# Nanobody designs against a TubC N-terminal docking domain-containing protein

Target, from a Peptococcaceae bacterium: MLAHELLNRLKKAGCEVRVDGETIKVRGGALTDDLRQAIRQNKPHLLAYLQEQAINTLLIKTHNRIKPCQFTKEPLTWAVEHDRRDISYALFEAEVNFSGAVLGKRIDEASHWADRLAAAWERLYASSRAVS

Starting nanobody, numbered sequentially like the target: EVQLVESGGGLVQPGGSLRLSCAASGRTSSLDSAGWFRQAPGQEREFVALIIFEGGRTDYSDSAKGRFTISRDNAKNTVYLQMNSLKPEDTGVYFCAAANFGELPNGYWGQGTQVTVSS

Backbone model:
């Protein structure tokens, strides 16, 4: 059974399904013995699918927050040239840590660094408007 | 699809020097910056230095400034950290990182190399 098919059956049964680290949390709905067995039999695939969906959602959300602030294609250069070491540190640290958390499928950590990355871009953008 | 391999760590006395290397392989042409981070036991990973490949611009943490120098050999796809006047508080695992800031977030970590400053 494909992971998306199992998830659709769970949703049609009224179940809420989420990932919490390495654990699949299923709440509510008509969680029959057949559905419990299907989850156990397909856990690795369902877990990977839920993690991928959560990461993709986070990437889209983060992109939408950053896009309005992207006044330059060279944010590190801009920050260094304008003596904003605080922003250059924040940008680089958040970029690398976010990417690492995304690659490692560490969703809570990725969410934390996504927020830090977006905040660094917002500060950079605010700084650019103050100079002009 | 980019691999970063650090080397050059070791045991050194206070006041000594070490040179760390970070060799990049794979699809390295997309990378536009690199940096060094360090982590002491029980601590969060902290920023040490960065280099922006175009133009060679660098920046440093307050603790690194004046003692450490980040540099890059474009021909070898290798980034270095020259560490002088080492102190016991510089002890930790040093991680190389490289990224591309012109597109979606894209960054890579090395495995780390241990630096121990002790008498």
């Amino acid at each position: 059974m494909l992971a998306h098919e199992l998830l659709n059956r769970l949703k049609k049964a009224g179940c809420e399904v989420r990932v919490d680290g390495e654990t699949i949390k299923v709440r509510g709905g008509a969680l029959t013995d057949d559905l419990r067995q299907a989850i156990r039999q397909n856990k690795p695939h369902l877990l990977a699918y839920l993690q991928e969906q959560a990461i993709n959602t986070l990437l889209i959300k983060t992109h939408n927050r950053i896009k309005p602030c992207q006044f330059t294609k060279e944010p590190l250069t801009w920050a260094v040239e304008h003596d904003r070491r605080d922003i250059s540190y924040a940008l680089f640290e958040a970029e690398v840590n976010f990417s690492g958390a995304v690659l490692g499928k560490r969703i809570d950590e990725a969410s934390h660094w996504a927020d830090r990355l977006a905040a660094a871009w917002e500060r950079l953008y605010a700084s650019s408007r103050a100079v002009s | 699809e980019v691999q970063l391999v650090e080397s050059g760590g070791g045991l050194v006395q206070p006041g000594g020097s070490l040179r760390l290397s970070c060799a990049a392989s794979g699809r390295t042409s997309s990378l536009d910056s690199a940096g060094w981070f360090r982590q002491a036991p029980g601590q969060e990973r902290e920023f040490v230095a960065l280099i922006i490949f175009e133009g060679g611009r660098t920046d440093y943490s307050d603790s690194a400034k004046g003692r450490f120098t980040i540099s890059r050999d474009n021909a070898k796809n290798t980034v270095y950290l020259q560490m002088n006047s080492l102190k016991p508080e510089d002890t930790g695992v040093y991680f190389c990182a490289a990224a591309n800031f012109g597109e979606l977030p894209n960054g890579y970590w090395g495995q780390g190399t241990q630096v121990t400053v002790s008498s």

All structures and binding effects were computed rather than measured.

## Design 1: F101→M

The F101→M variant's predicted affinity rose above that of the starting nanobody. In CDR3, methionine lay against the same target residues as phenylalanine: P75, L76, L91, F92 and E95. Its flexible chain may have fitted this largely hydrophobic patch more comfortably than a rigid ring. Elsewhere, binder D59 gained a hydrogen bond to target Y89, while binder D62 lost its salt bridge to target R85. This design became the template.

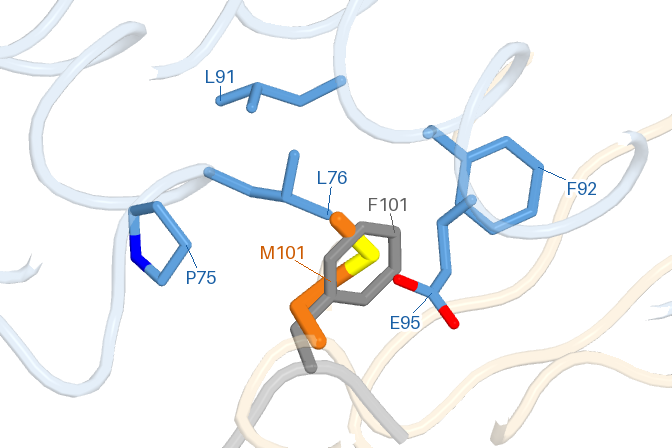
F101→M against target P75, L76, L91, F92 and E95, with the old side chain gray, the new one orange and target residues blue. Dashes in these pictures mark polar contacts in a single prediction; the discussion ignores those that don't recur across predictions.

## Design 2: L50→T

With L50→T installed, the nanobody was predicted to be an inferior binder. This CDR2 position still touched target F92, but the shorter, more polar threonine probably covered the ring less well. The salt bridge from binder R57 to target E81 also disappeared.

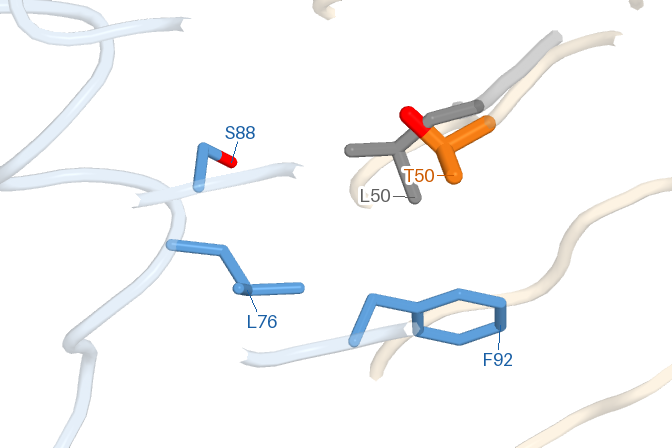
L50→T with target L76, S88 and F92.

## Design 3: R57→T

After R57→T, the modelled binder held the target about as tightly as the template did. Threonine kept this CDR2 position's contact with target V80 but gave up the salt bridge to E81, suggesting that the charge pair contributed little. The template retained arginine.

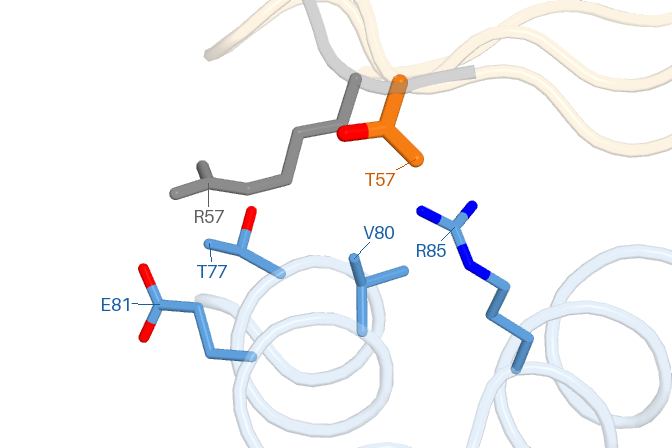
R57→T with target T77, V80, E81 and R85.

## Design 4: R57→K

With R57→K, the predicted grip on the target was about the same. Lysine rested against target V80 and E81 but, despite its positive charge, formed no salt bridge. That pairing again looked dispensable, and the template was unchanged.

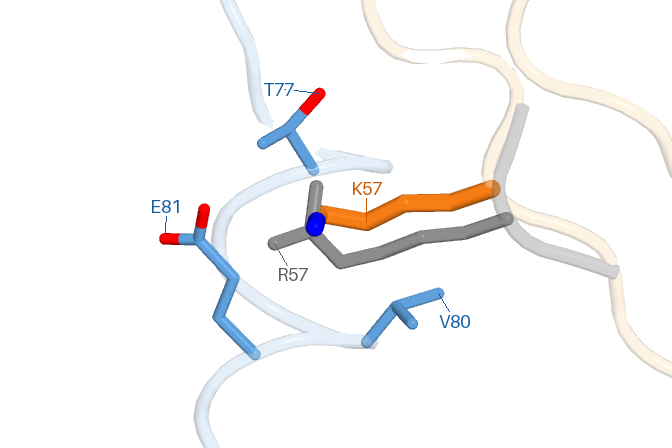
R57→K with target T77, V80 and E81.

## Design 5: S33→H and R57→I

When S33→H and R57→I were introduced, computed binding stayed about level. In CDR1, histidine kept serine's contact with target F92, reached L76 and hydrogen-bonded to E95. Isoleucine traded target E81 for T77 while staying on V80. Binder A99 and M101 lost touch with target F92, so gains and losses may have cancelled. Neither edit was kept.

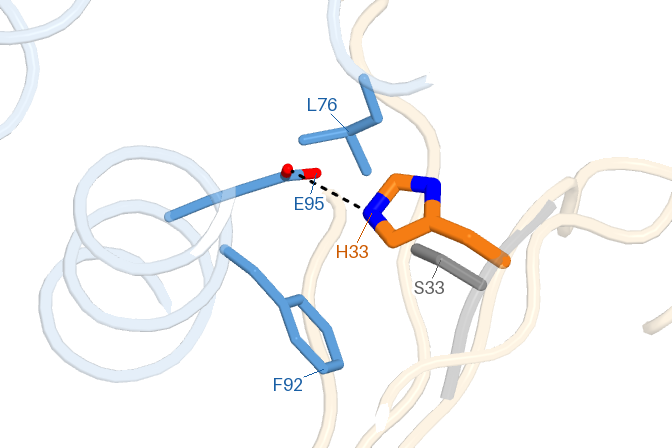
S33→H with target L76, F92 and E95.

## Design 6: S33→L

The S33→L variant's predicted affinity sank below the template's. Like histidine, leucine added target L76 to the F92 contact, and binder M101 again came off F92. A larger residue here may have crowded M101, with leucine offering no hydrogen bond in compensation.

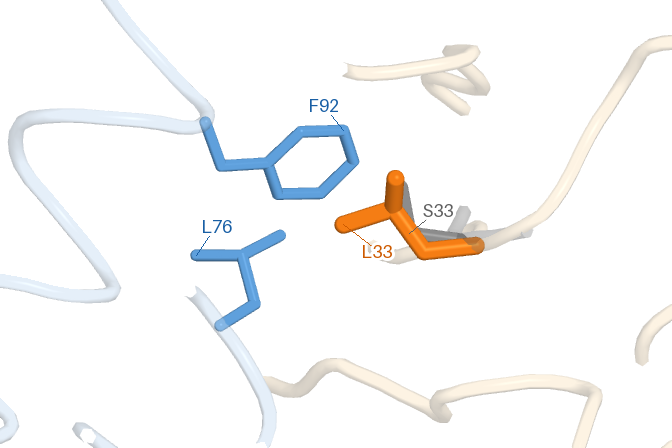
S33→L with target L76 and F92.

## Design 7: S33→A

With S33→A installed, the nanobody was modelled as an equivalent binder. Alanine touched target F92 as serine had, so the hydroxyl appeared unnecessary. Binder D59 lost its contacts with target Y89 at no evident cost. Serine stayed in the template.

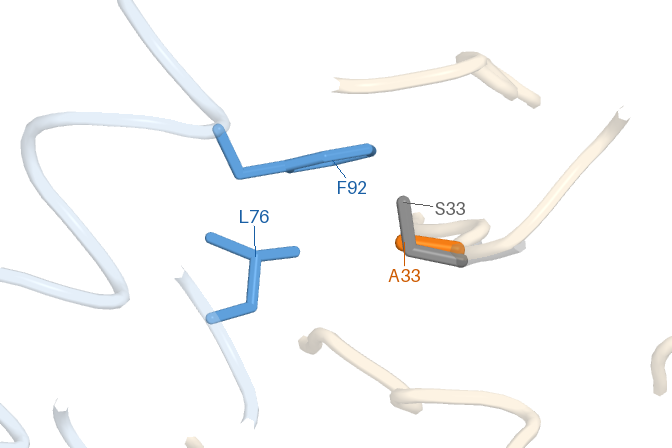
S33→A with target L76 and F92.

## Design 8: I52→R

After I52→R, the binder was expected to hold the target far more loosely than the template did. In CDR2, isoleucine had met target L76 and V80, whereas arginine kept only L76. A charged group was probably a poor match for this hydrophobic surface.

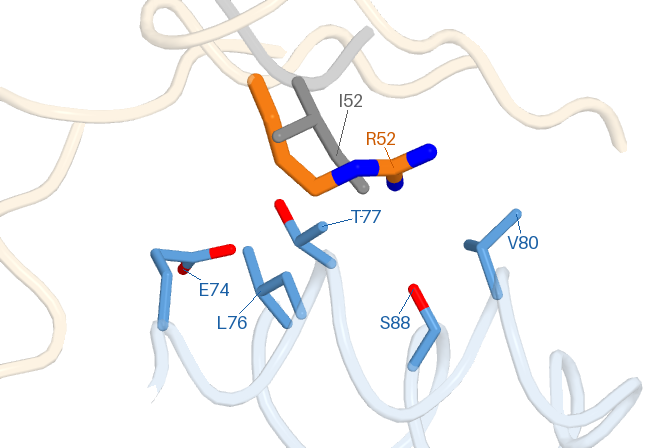
I52→R with target E74, L76, T77, V80 and S88.

## Design 9: L50→Q and E103→Q

With L50→Q and E103→Q, the predicted grip was far worse. Binder Q50 left target F92 and hydrogen-bonded to S88, while CDR3 position 103 only grazed target E95 before and after. Losing hydrophobic cover on F92 was the likelier cause, though the edits were not separated.

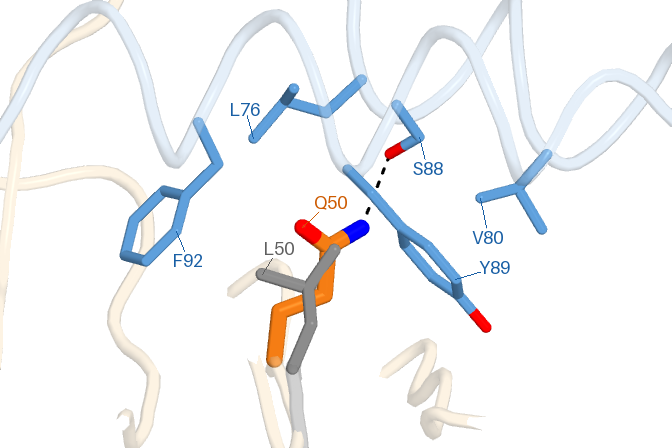
L50→Q with target L76, V80, S88, Y89 and F92.

## Design 10: L50→M

When L50→M was introduced, computed binding weakened. Methionine kept target F92 and extended to S88, but binder A99 and M101 both lost contact with F92. Hydrophobicity alone seemed insufficient, and leucine's branched shape may have let its neighbors settle around the ring.

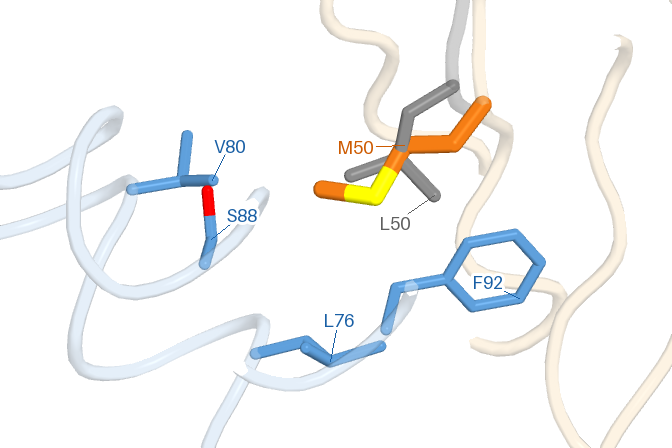
L50→M with target L76, V80, S88 and F92.

## Design 11: D59→L and G102→N

The predicted affinity of the variant with D59→L and G102→N rose above the template's. In CDR2, leucine stayed against target R85 but gave up aspartate's salt bridge to it and the hydrogen bond to Y89. In CDR3, where glycine had made no lasting contact, asparagine leaned on target K73 and hydrogen-bonded to its backbone. Binder E54 also gained a hydrogen bond to target T77. Either edit could have driven the improvement, and both entered the template.

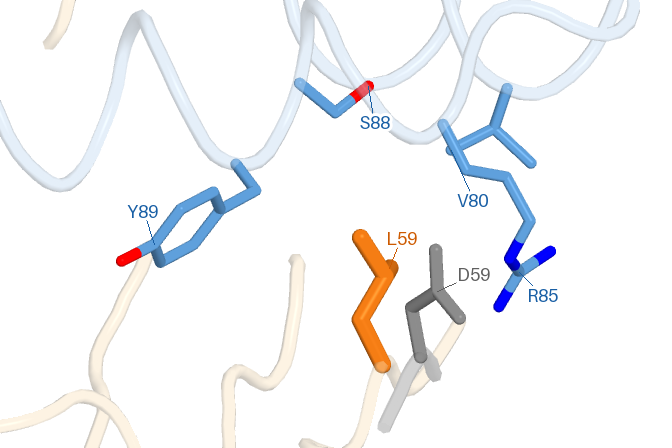
D59→L with target V80, R85, S88 and Y89.

## Design 12: I52→D

With I52→D installed, the nanobody was predicted to be a far inferior binder. Aspartate stayed on target L76 and hydrogen-bonded to the side chain and backbone of T77, while binder E54 lost its own bond to T77. As with arginine, the cost of placing a charge against L76 probably outweighed any polar gain.

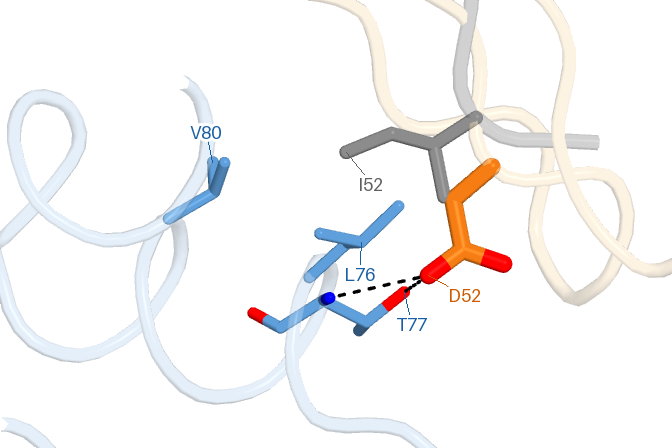
I52→D with target L76, T77 and V80.

## Design 13: L50→W

After L50→W, the modelled binder held the target far more loosely than the template did. Tryptophan reached target L76 as well as F92, but the binding pose shifted. Binder S33 came off target F92, and framework F37 moved from target E93 and V96 to Y89. The indole was probably too bulky for leucine's space.

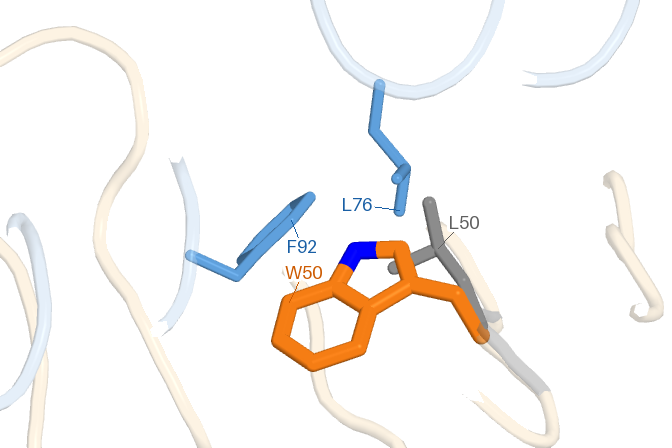
L50→W with target L76 and F92, the old binder laid onto the new pose.

## Design 14: G35→F and N106→S

With G35→F and N106→S, the predicted grip was far worse. In CDR1, glycine had only brushed target F92, whereas phenylalanine pressed against F92 and V96. In CDR3, serine kept a backbone hydrogen bond to target E95 and added a side-chain bond to it, but lost the bond to S99. The new ring may have overfilled a tight space, although this design could not isolate either edit.

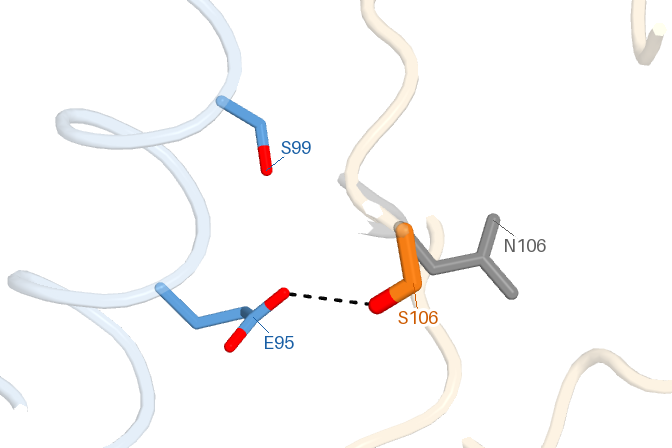
N106→S with target E95 and S99.

## Design 15: A99→D and E103→D

When A99→D and E103→D were introduced, computed binding weakened sharply. In CDR3, alanine had touched target F92, but D99 sat against target V96 and the likewise negative E95. Binder M101 also lost F92, while position 103 remained peripheral. Repulsion and lost packing at position 99 offered the likelier explanation.

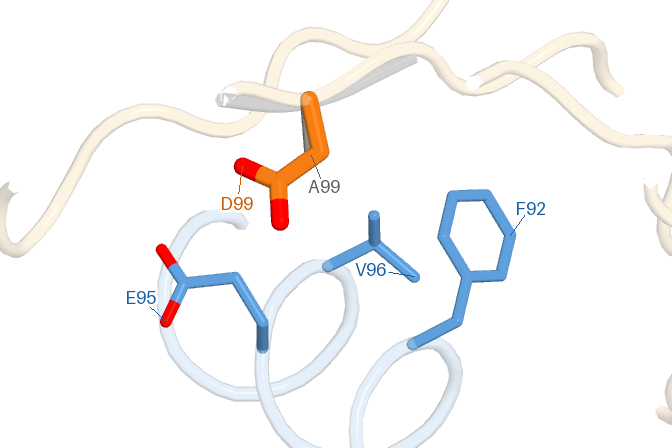
A99→D with target F92, E95 and V96.

## Design 16: P105→A and N106→S

With P105→A and N106→S, predicted affinity rose above the template's. In CDR3, proline had touched target L59, F98 and S99. Alanine kept F98 and gained a backbone hydrogen bond to target E95, plausibly through the amide hydrogen that proline lacks. Binder S106 preserved the backbone bonds to target E95 and S99, and binder L104 now reached target L59.

Both edits joined the template, with their shares of the gain unresolved. Serine's presence here pointed toward G35→F as the problem in design 14.

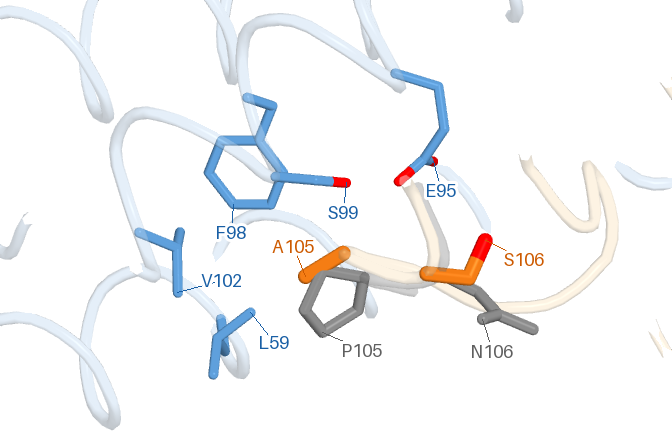
P105→A and N106→S with target L59, E95, F98, S99 and V102.

## Design 17: G35→S and G107→H

With G35→S and G107→H installed, the nanobody was predicted to be a far inferior binder. In the template, G35 lay just beside target F92, and the backbone of CDR3 G107 hydrogen-bonded to target S99. The variant gave no reliable pose, so contacts could not explain the result. Either glycine may have provided necessary room or backbone freedom.

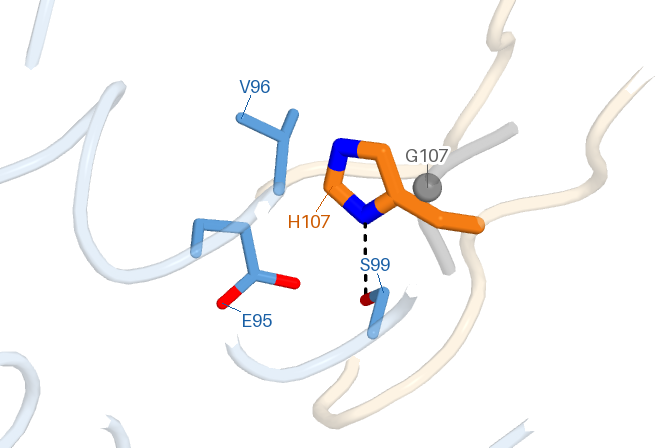
G107→H with target E95, V96 and S99.

## What the predictions favored

Design 16 was the best overall, carrying D59→L, F101→M, G102→N, P105→A and N106→S. It was predicted to bind far better than the starting nanobody, with a confidently modelled interface.

Final sequence: EVQLVESGGGLVQPGGSLRLSCAASGRTSSLDSAGWFRQAPGQEREFVALIIFEGGRTLYSDSAKGRFTISRDNAKNTVYLQMNSLKPEDTGVYFCAAANMNELASGYWGQGTQVTVSS

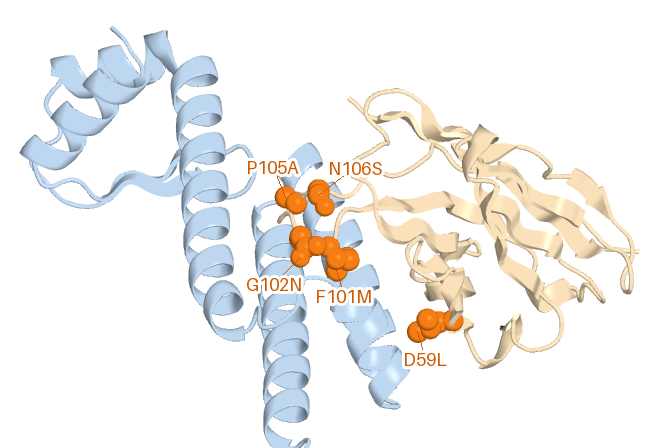
The final complex, with the target pale blue, the binder pale orange and side chains that differ from the start as orange spheres.

The predictions favored closely fitted hydrophobic cover around target F92 and L76: leucine at binder position 50, isoleucine at 52 and methionine at 101, with small residues at 33, 35 and 99. Binder F37, F47 and W109, never varied, supplied framework aromatics against target F92, Y89 and V96, respectively.

In CDR3, the favored design offered backbone hydrogen bonds from A105, S106 and G107 to target E95 and S99, with N102 reaching the backbone of target K73. Salt bridges seemed less important, since binder position 57 tolerated several side chains and 59 accepted leucine in a paired edit.

The models argued against charge at binder position 52 and against the polar, longer or bulkier replacements tried at 50. With less certainty, because the edits were paired, they also disfavored an acid at 99 and replacing the glycines at 35 or 107.